A tyrosine on a loop of the target, an SRPBCC family protein from Actinomycetota, marked the site studied here. Nearby lay two helical stretches carrying nonpolar and basic side chains. All structures and binding effects described here were computed, and would have to be confirmed by experiment.

Target sequence, possibly one domain of the protein: MAKARRTVTMAATPARVWELLADPHHMPRWWPGVARMEDVREDRFTQVFVTKKGRPVRVDFHLLASEPPGTDGSGSARRRWEQEIAGTPFQRVLSESITEIVLEPLAGEAGEAGGEAGERLEPARTRITIEQRQRLRGYSRTGGFLLRRATGAKLDEALEGLRRICR

Starting minibinder, 85 residues: EEEEDDESSSSSSSEAYAAALQASFEEAAERRLRNGIPFSEVYEDLDGFELAFEVAGGGGFDDDPVDEVFEALRRFLRRLLRRLR

Backbone model:
């Protein structure tokens, strides 16, 4: 099992972050390597990656959980999806690929509240954790370590992209 | 219980990363062939692994050596096929 996890804090409300996460059409703006989305439905979506050689690769996903924050932006939120592997080229290499994103609300820091009327008095903050779990088949444990390292770097880029578009 | 990846990040280790990938795959490919997996499946597994790796990696420019590793692995497998005949 190769597992990568990254956690950051963003100066954005959980509701704002959720607006971006809950609509897969935003993924090309922040998820590395995604050129476009296809077949976005209530319970599934397809990412179209473009490889370094310029070839498009379609990766299909099944939504497992989608739990929004509270109506006022409070409470934890979660999205979880799995990659469809059976019947795809990934079938001989992967047996499992699951991604989960958890949003946790954070109160604004004391002593920094000083907003003016008509704008947010203090930006609410969100702790965002992305975890991706992948299980390789047919390769050595060394391959699992390398995949985990690559996945970790991808998650760093994804969170930085998300931070950029949440501004 | 799985350990976090806590190696210090170093872009100068791209060549070591590529070499480890190549060695790992070569060893796995030979093991699979020895265990009776058909050559065509081992070759297709390389394509699938490359795709999984590219999707996971997201890529910086330091990934260029990895592309050449996959091409070298394909040449390795073709050479192995000639020996098996």

Initially, the binder's first helix laid Tyr17 and Leu21 against target Leu146, and Phe25 and Ala28 against the loop tyrosine, Tyr139. Its second helix paired Glu41 and Glu44 with target Arg92 and brought Leu51, Ala52 and Val55 to target Phe90. Every mutation was made in the binder and compared with the baseline, the best design up to that point. Mutations were carried forward only when their variant became the baseline.

Mutating phenylalanine 49 to aspartate was predicted to destabilize the complex. The ring, on the second helix, had only grazed target Val93 and Leu136, yet the variant could not be placed with confidence. Such light contacts explained little, although a charge may have been unwelcome beside these nonpolar residues.

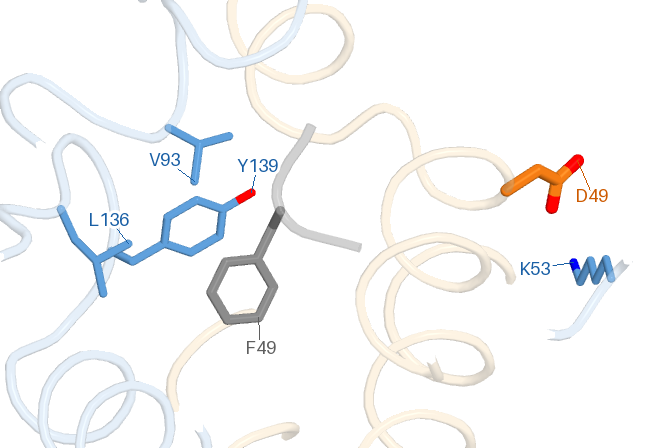
Phenylalanine 49 to aspartate, overlaid on the baseline pose near target Val93 and Leu136, with the old side chain gray, the new one orange and target residues blue. Throughout, dashed lines are the polar contacts of just the one model drawn; the text counts only contacts that most of the models share.

Together, glutamate 41 to aspartate, glutamate 54 to methionine, alanine 56 to glycine and glycine 57 to alanine left predicted stability about unchanged. The shorter Asp41 kept the salt bridge to target Arg92. In a shifted pose, Met54 lay against target Val57, whereas the glutamate had met Thr51, and positions 56 and 57 remained marginal contacts. The starting design stayed the baseline.

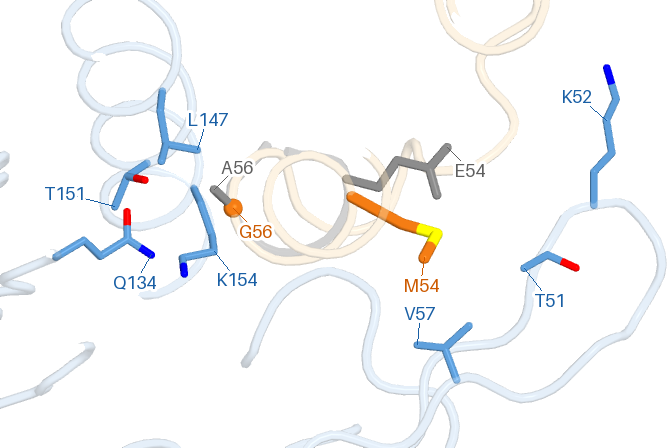
Alanine 56 to glycine and glutamate 54 to methionine, with target Thr51, Val57 and Lys154.

A variant combining phenylalanine 25 to aspartate with leucine 46 to proline was predicted to destabilize the complex. Phe25 had rested on target Tyr139 and Leu46 had brushed it, but no reliable pose remained. Either the new charge or a proline disrupting the second helix could have been responsible.

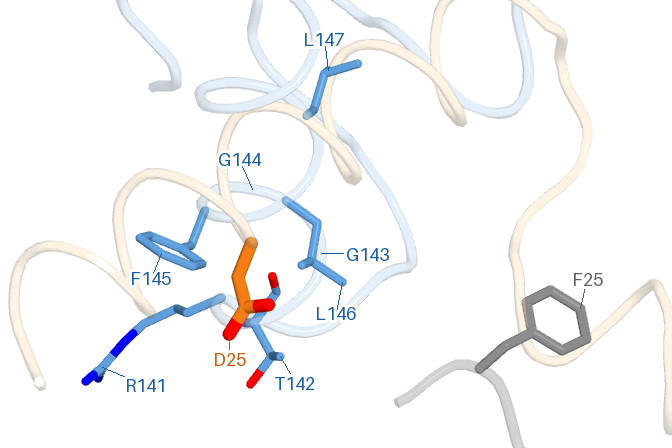
Phenylalanine 25 to aspartate, overlaid on the baseline pose near target Thr142 and Leu146.

Changing alanine 52 to leucine was predicted to stabilize the complex greatly. In the second helix, the alanine had reached only target Phe90, whereas leucine also met Leu94 and Leu147. Neighboring binder Phe53 traded target Ala150 for Leu147. The larger side chain probably filled a hydrophobic hollow that a methyl group had left mostly empty. This variant became the baseline.

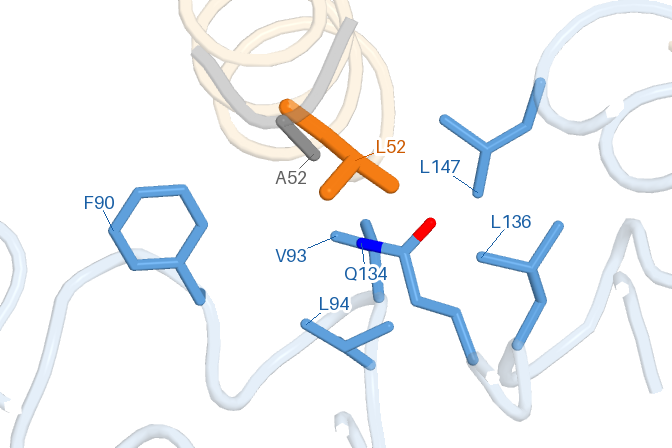
Alanine 52 to leucine, among target Phe90, Leu94 and Leu147.

Phenylalanine 25 to isoleucine, paired with alanine 29 to isoleucine, was predicted to stabilize the complex. Ile25 preserved the contact with target Tyr139, and position 29 had no persistent partner before or after. Binder Ser24 now hydrogen-bonded to Tyr139 and Ala20 reached target Leu146, which Phe53 left. The first helix may have settled more closely, though neither mutation could be credited alone. Both entered the baseline.

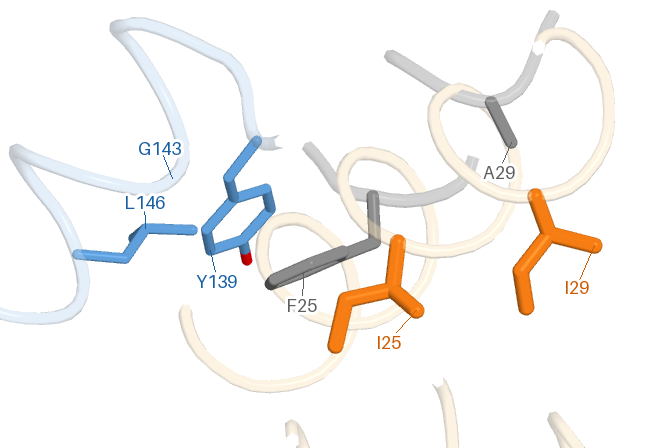
Phenylalanine 25 and alanine 29, each mutated to isoleucine, with target Tyr139 and Leu146.

With glutamate 44 to alanine and glycine 59 to proline, the complex was predicted to be strongly destabilized. Ala44 still touched target Arg92 but could not form the salt bridge. Pro59, in the loop after the second helix, met target Glu157, whereas glycine had skimmed Ala150 and Ala153. The binder shifted and its Ser24 left target Tyr139, leaving several possible causes.

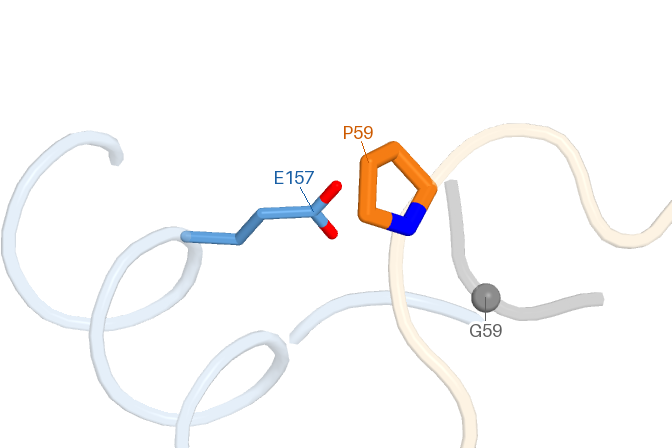
Glycine 59 to proline near target Glu157, with the old binder overlaid on the new pose.

The combination of aspartate 45 to tryptophan, glycine 48 to isoleucine, phenylalanine 49 to tryptophan and alanine 56 to arginine was predicted to destabilize the complex severely. Trp45 exchanged a salt bridge to target Arg92 for contacts with Tyr139 and Ser140. Ile48 pressed against target Pro89, Arg92 and Val93, Trp49 moved from Tyr139 toward Leu136 and Gly143, and Arg56 hydrogen-bonded to Gln83, Ser97 and Gln134. Despite these additions, the bulk on one helix may have displaced the binder, whose Ala20 and Ser24 lost contacts.

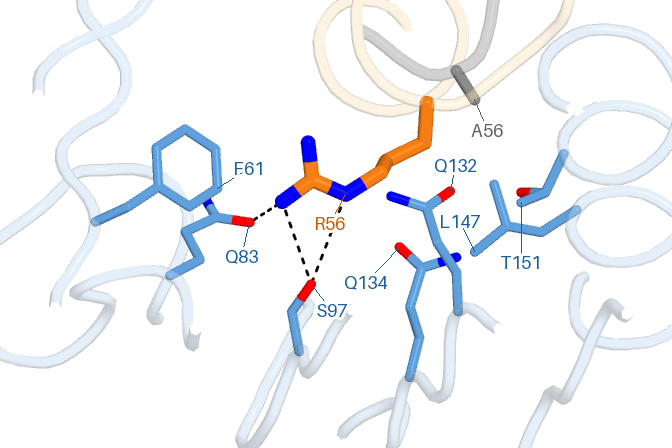
Alanine 56 to arginine, with target Gln83, Ser97 and Gln134.

Serine 11 to tyrosine, phenylalanine 49 to tyrosine, phenylalanine 53 to methionine and aspartate 62 to methionine were jointly predicted to destabilize the complex substantially. Tyr11 replaced a hydrogen bond to target Arg149 with packing, Tyr49 kept its predecessor's partners, and Met62 found no stable partner. Phe53 had lain against target Tyr139 and Leu147, but Met53 only skirted Leu147 and Ala150. Losing that ring was one plausible cause, alongside the withdrawal of binder Ser24 and Ile25 from Tyr139.

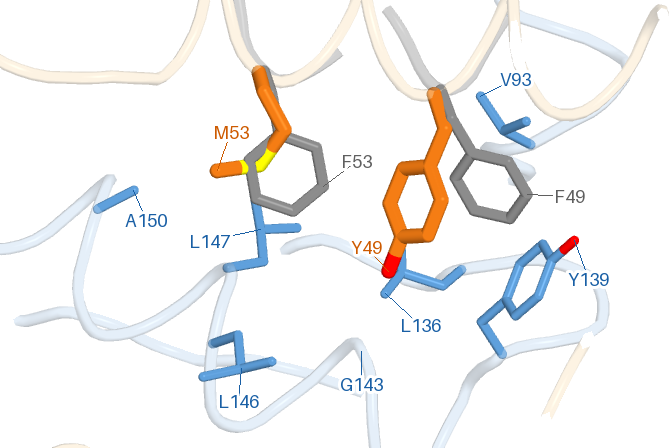
Phenylalanine 49 to tyrosine and phenylalanine 53 to methionine, with target Val93, Tyr139 and Leu147.

Introducing glutamate 44 to lysine, phenylalanine 49 to histidine, glycine 57 to tyrosine and aspartate 62 to proline made little difference to predicted stability. Lys44 put a positive charge beside target Arg92 in place of a salt bridge. His49 retained target Val93 and Tyr139 and added a hydrogen bond to the latter, Tyr57 rested on target Ala150, and Pro62 remained peripheral. Gains may have offset losses, but the salt bridge at position 44 appeared dispensable in this setting. The baseline was retained.

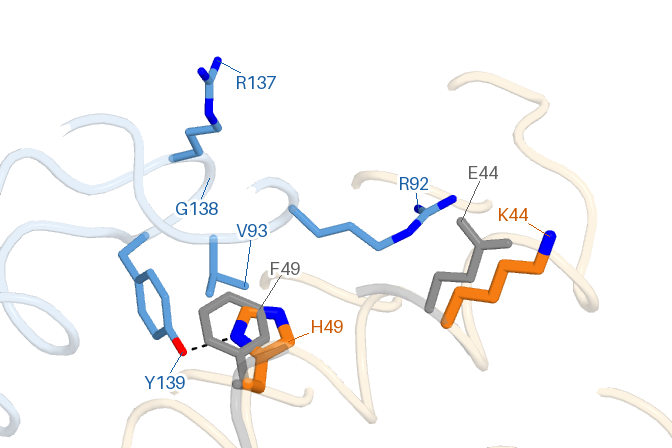
Phenylalanine 49 to histidine and glutamate 44 to lysine, with target Arg92, Val93 and Tyr139.

A large destabilization was predicted for arginine 32 to methionine with aspartate 67 to isoleucine. Met32, on the first helix, lay against target Tyr139, whereas arginine had grazed Arg92 and Gly138. On the third helix, Ile67 stayed near target Lys52 and Lys53 but lacked the charge to complement them. That may have mattered, as may the contacts lost by binder Ala20 and Ser24.

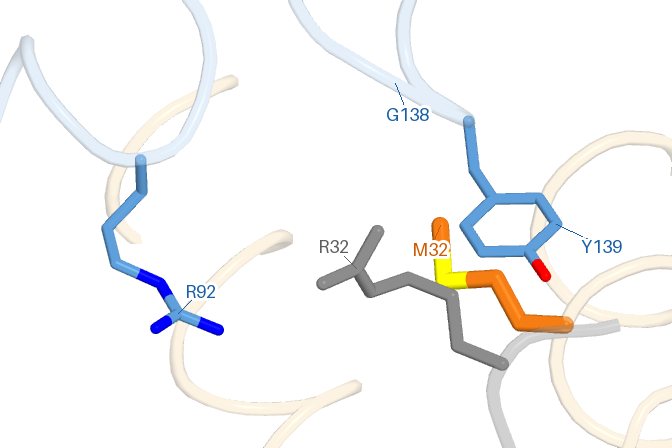
Arginine 32 to methionine, with target Arg92, Gly138 and Tyr139.

On its own, leucine 21 to phenylalanine was predicted to destabilize the complex greatly. Both side chains contacted target Leu146, but with the ring the pose shifted, binder Ala20 left Leu146 and Ser24 left Tyr139. The space between the first helix and the target was probably too tight for a rigid aromatic group.

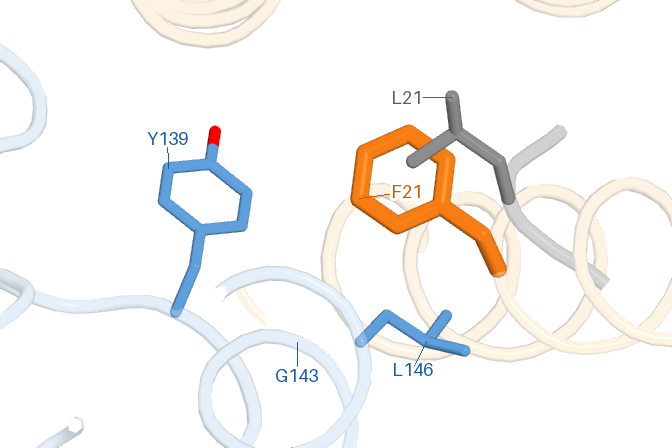
Leucine 21 to phenylalanine, with target Tyr139, Gly143 and Leu146.

Serine 11 to proline and phenylalanine 49 to glycine were together predicted to destabilize the complex severely. Ser11 had hydrogen-bonded to target Arg149, and Phe49 had sat against Val93 and Tyr139. Without them, the pose was uncertain. Both replacements tend to weaken helices, so damage to the fold may have compounded the loss of side chains.

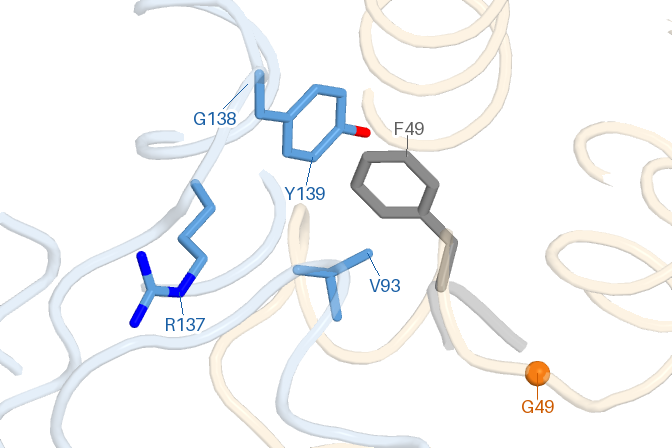
Phenylalanine 49 to glycine, overlaid on the baseline pose near target Val93 and Tyr139.

On this baseline, phenylalanine 49 to aspartate was predicted to destabilize the complex strongly. The ring's contacts with target Val93 and Tyr139 gave way to no dependable pose. Because a variant with histidine had been tolerated, the likely problem was the charge or the missing ring, more than polarity itself.

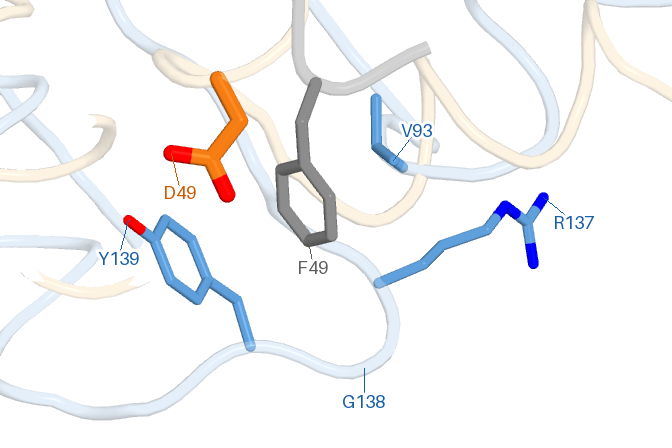
Phenylalanine 49 to aspartate, overlaid on the baseline pose near target Val93, Gly138 and Tyr139.

A variant carrying glutamate 2 to serine, glutamate 7 to phenylalanine, phenylalanine 53 to leucine and glutamate 54 to arginine was predicted to destabilize the complex substantially. Ser2 had no lasting contact, and Phe7 gained one with target Arg149. Leu53 kept target Leu147 but lost Tyr139, while Arg54 gave up both target Thr51 and a salt bridge to target Arg55. The binder also shifted. A smaller residue at 53 and a reversed charge at 54 were both plausible contributors.

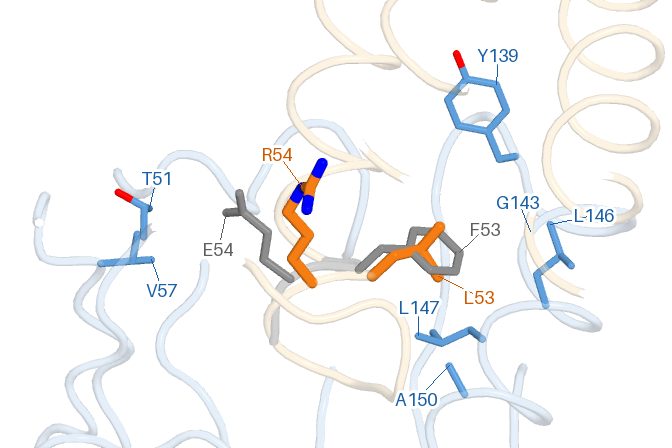
Phenylalanine 53 to leucine and glutamate 54 to arginine, with target Thr51, Tyr139 and Leu147.

Glycine 59 to proline alone was predicted to destabilize the complex. The proline met target Pro32, replacing light contacts with Ala150 and Ala153, and binder Asp64 gained a salt bridge to target Lys52. These contacts did not explain the loss. It was smaller than when alanine 44 was also present, suggesting that the alanine had added a cost.

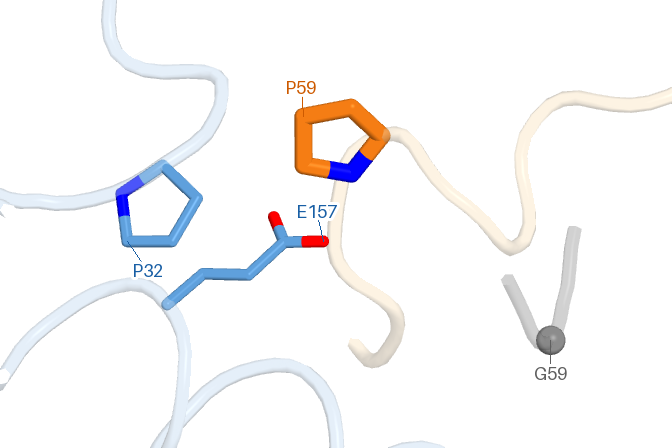
Glycine 59 to proline near target Pro32 and Glu157, with the old binder overlaid on the new pose.

Pairing glutamate 4 to valine with leucine 52 to glutamine was predicted to destabilize the complex greatly. Position 4 lost only a faint contact with target Arg148. Gln52 kept target Leu94 and Leu147 and hydrogen-bonded to Gln134, but both it and binder Phe49 lost target Val93 as the pose moved. Burying a polar amide in this hydrophobic hollow probably cost more than the hydrogen bond returned.

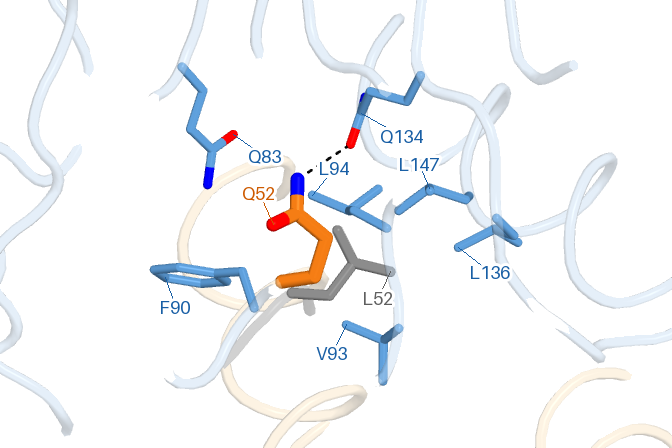
Leucine 52 to glutamine, among target Val93, Leu94, Gln134 and Leu147.

Serine 14 to valine, arginine 32 to glutamine, glycine 48 to alanine and glycine 59 to proline were jointly predicted to stabilize the complex. Val14 reached target Arg149, where serine had made no steady contact. Gln32 lay against target Tyr139 and hydrogen-bonded to it, Ala48 met target Arg92 and Val93, and Pro59 met Pro32 and Gly33. In the shifted pose, binder Ser24 moved from Tyr139 to target Thr142, so its earlier hydrogen bond was evidently not essential. Because proline alone had been unfavorable, the gain presumably required one or more of its companions. All four entered the baseline.

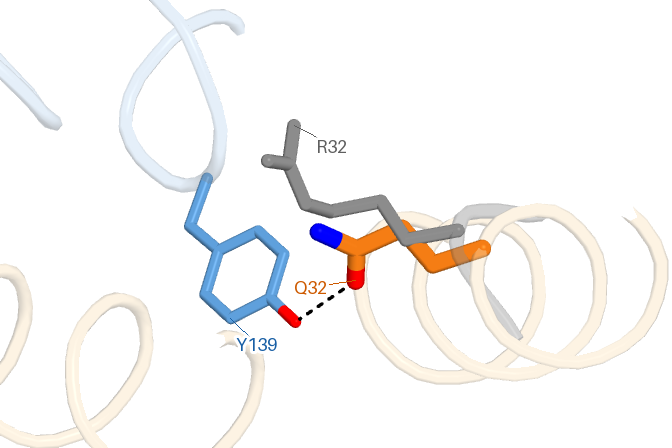
Arginine 32 to glutamine beside target Tyr139, with the old binder overlaid on the new pose.

In the new baseline, phenylalanine 49 to aspartate was predicted to destabilize the complex severely. The ring had now rested on target Tyr139 and Ser140, and its replacement again left no trustworthy pose. Aspartate thus appeared unsuitable across these different arrangements.

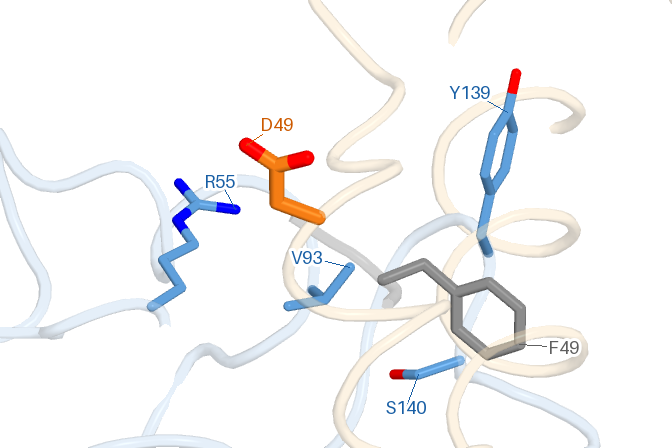
Phenylalanine 49 to aspartate, overlaid on the baseline pose near target Tyr139 and Ser140.

The best design carried Val14, Ile25, Ile29, Gln32, Ala48, Leu52 and Pro59. Its interface was modelled with confidence, and its complex was predicted to be far more stable than the starting one.

Final sequence: EEEEDDESSSSSSVEAYAAALQASIEEAIERQLRNGIPFSEVYEDLDAFELLFEVAGGPGFDDDPVDEVFEALRRFLRRLLRRLR

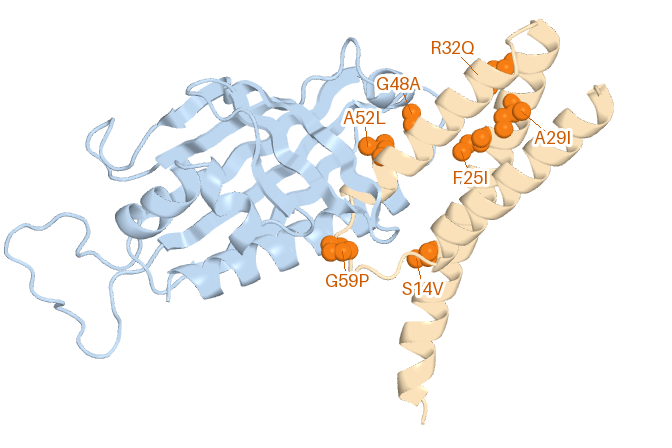
The final complex, with the target pale blue, the binder pale orange and side chains differing from the start as orange spheres.

The predictions favored, most clearly, a sizeable nonpolar side chain at binder position 52, with leucine against target Val93, Leu94 and Leu147. They also favored rings at binder positions 49 and 53, and leucine at 21 against target Leu146. In the best design, binder Ile25, Gln32 and Phe49 helped surround target Tyr139, while Leu51 and Val55 covered target Phe90. Acidic binder residues complemented target Arg92, Lys52, Lys53 and Arg149, although not every salt bridge appeared necessary.

The predictions argued against aspartate at binder position 49, phenylalanine at 21 and proline at 59 on its own. With less certainty, because other mutations accompanied them, they also disfavored a polar residue at 52, loss of the ring at 53, proline within the helices and several bulky additions to the second helix at once.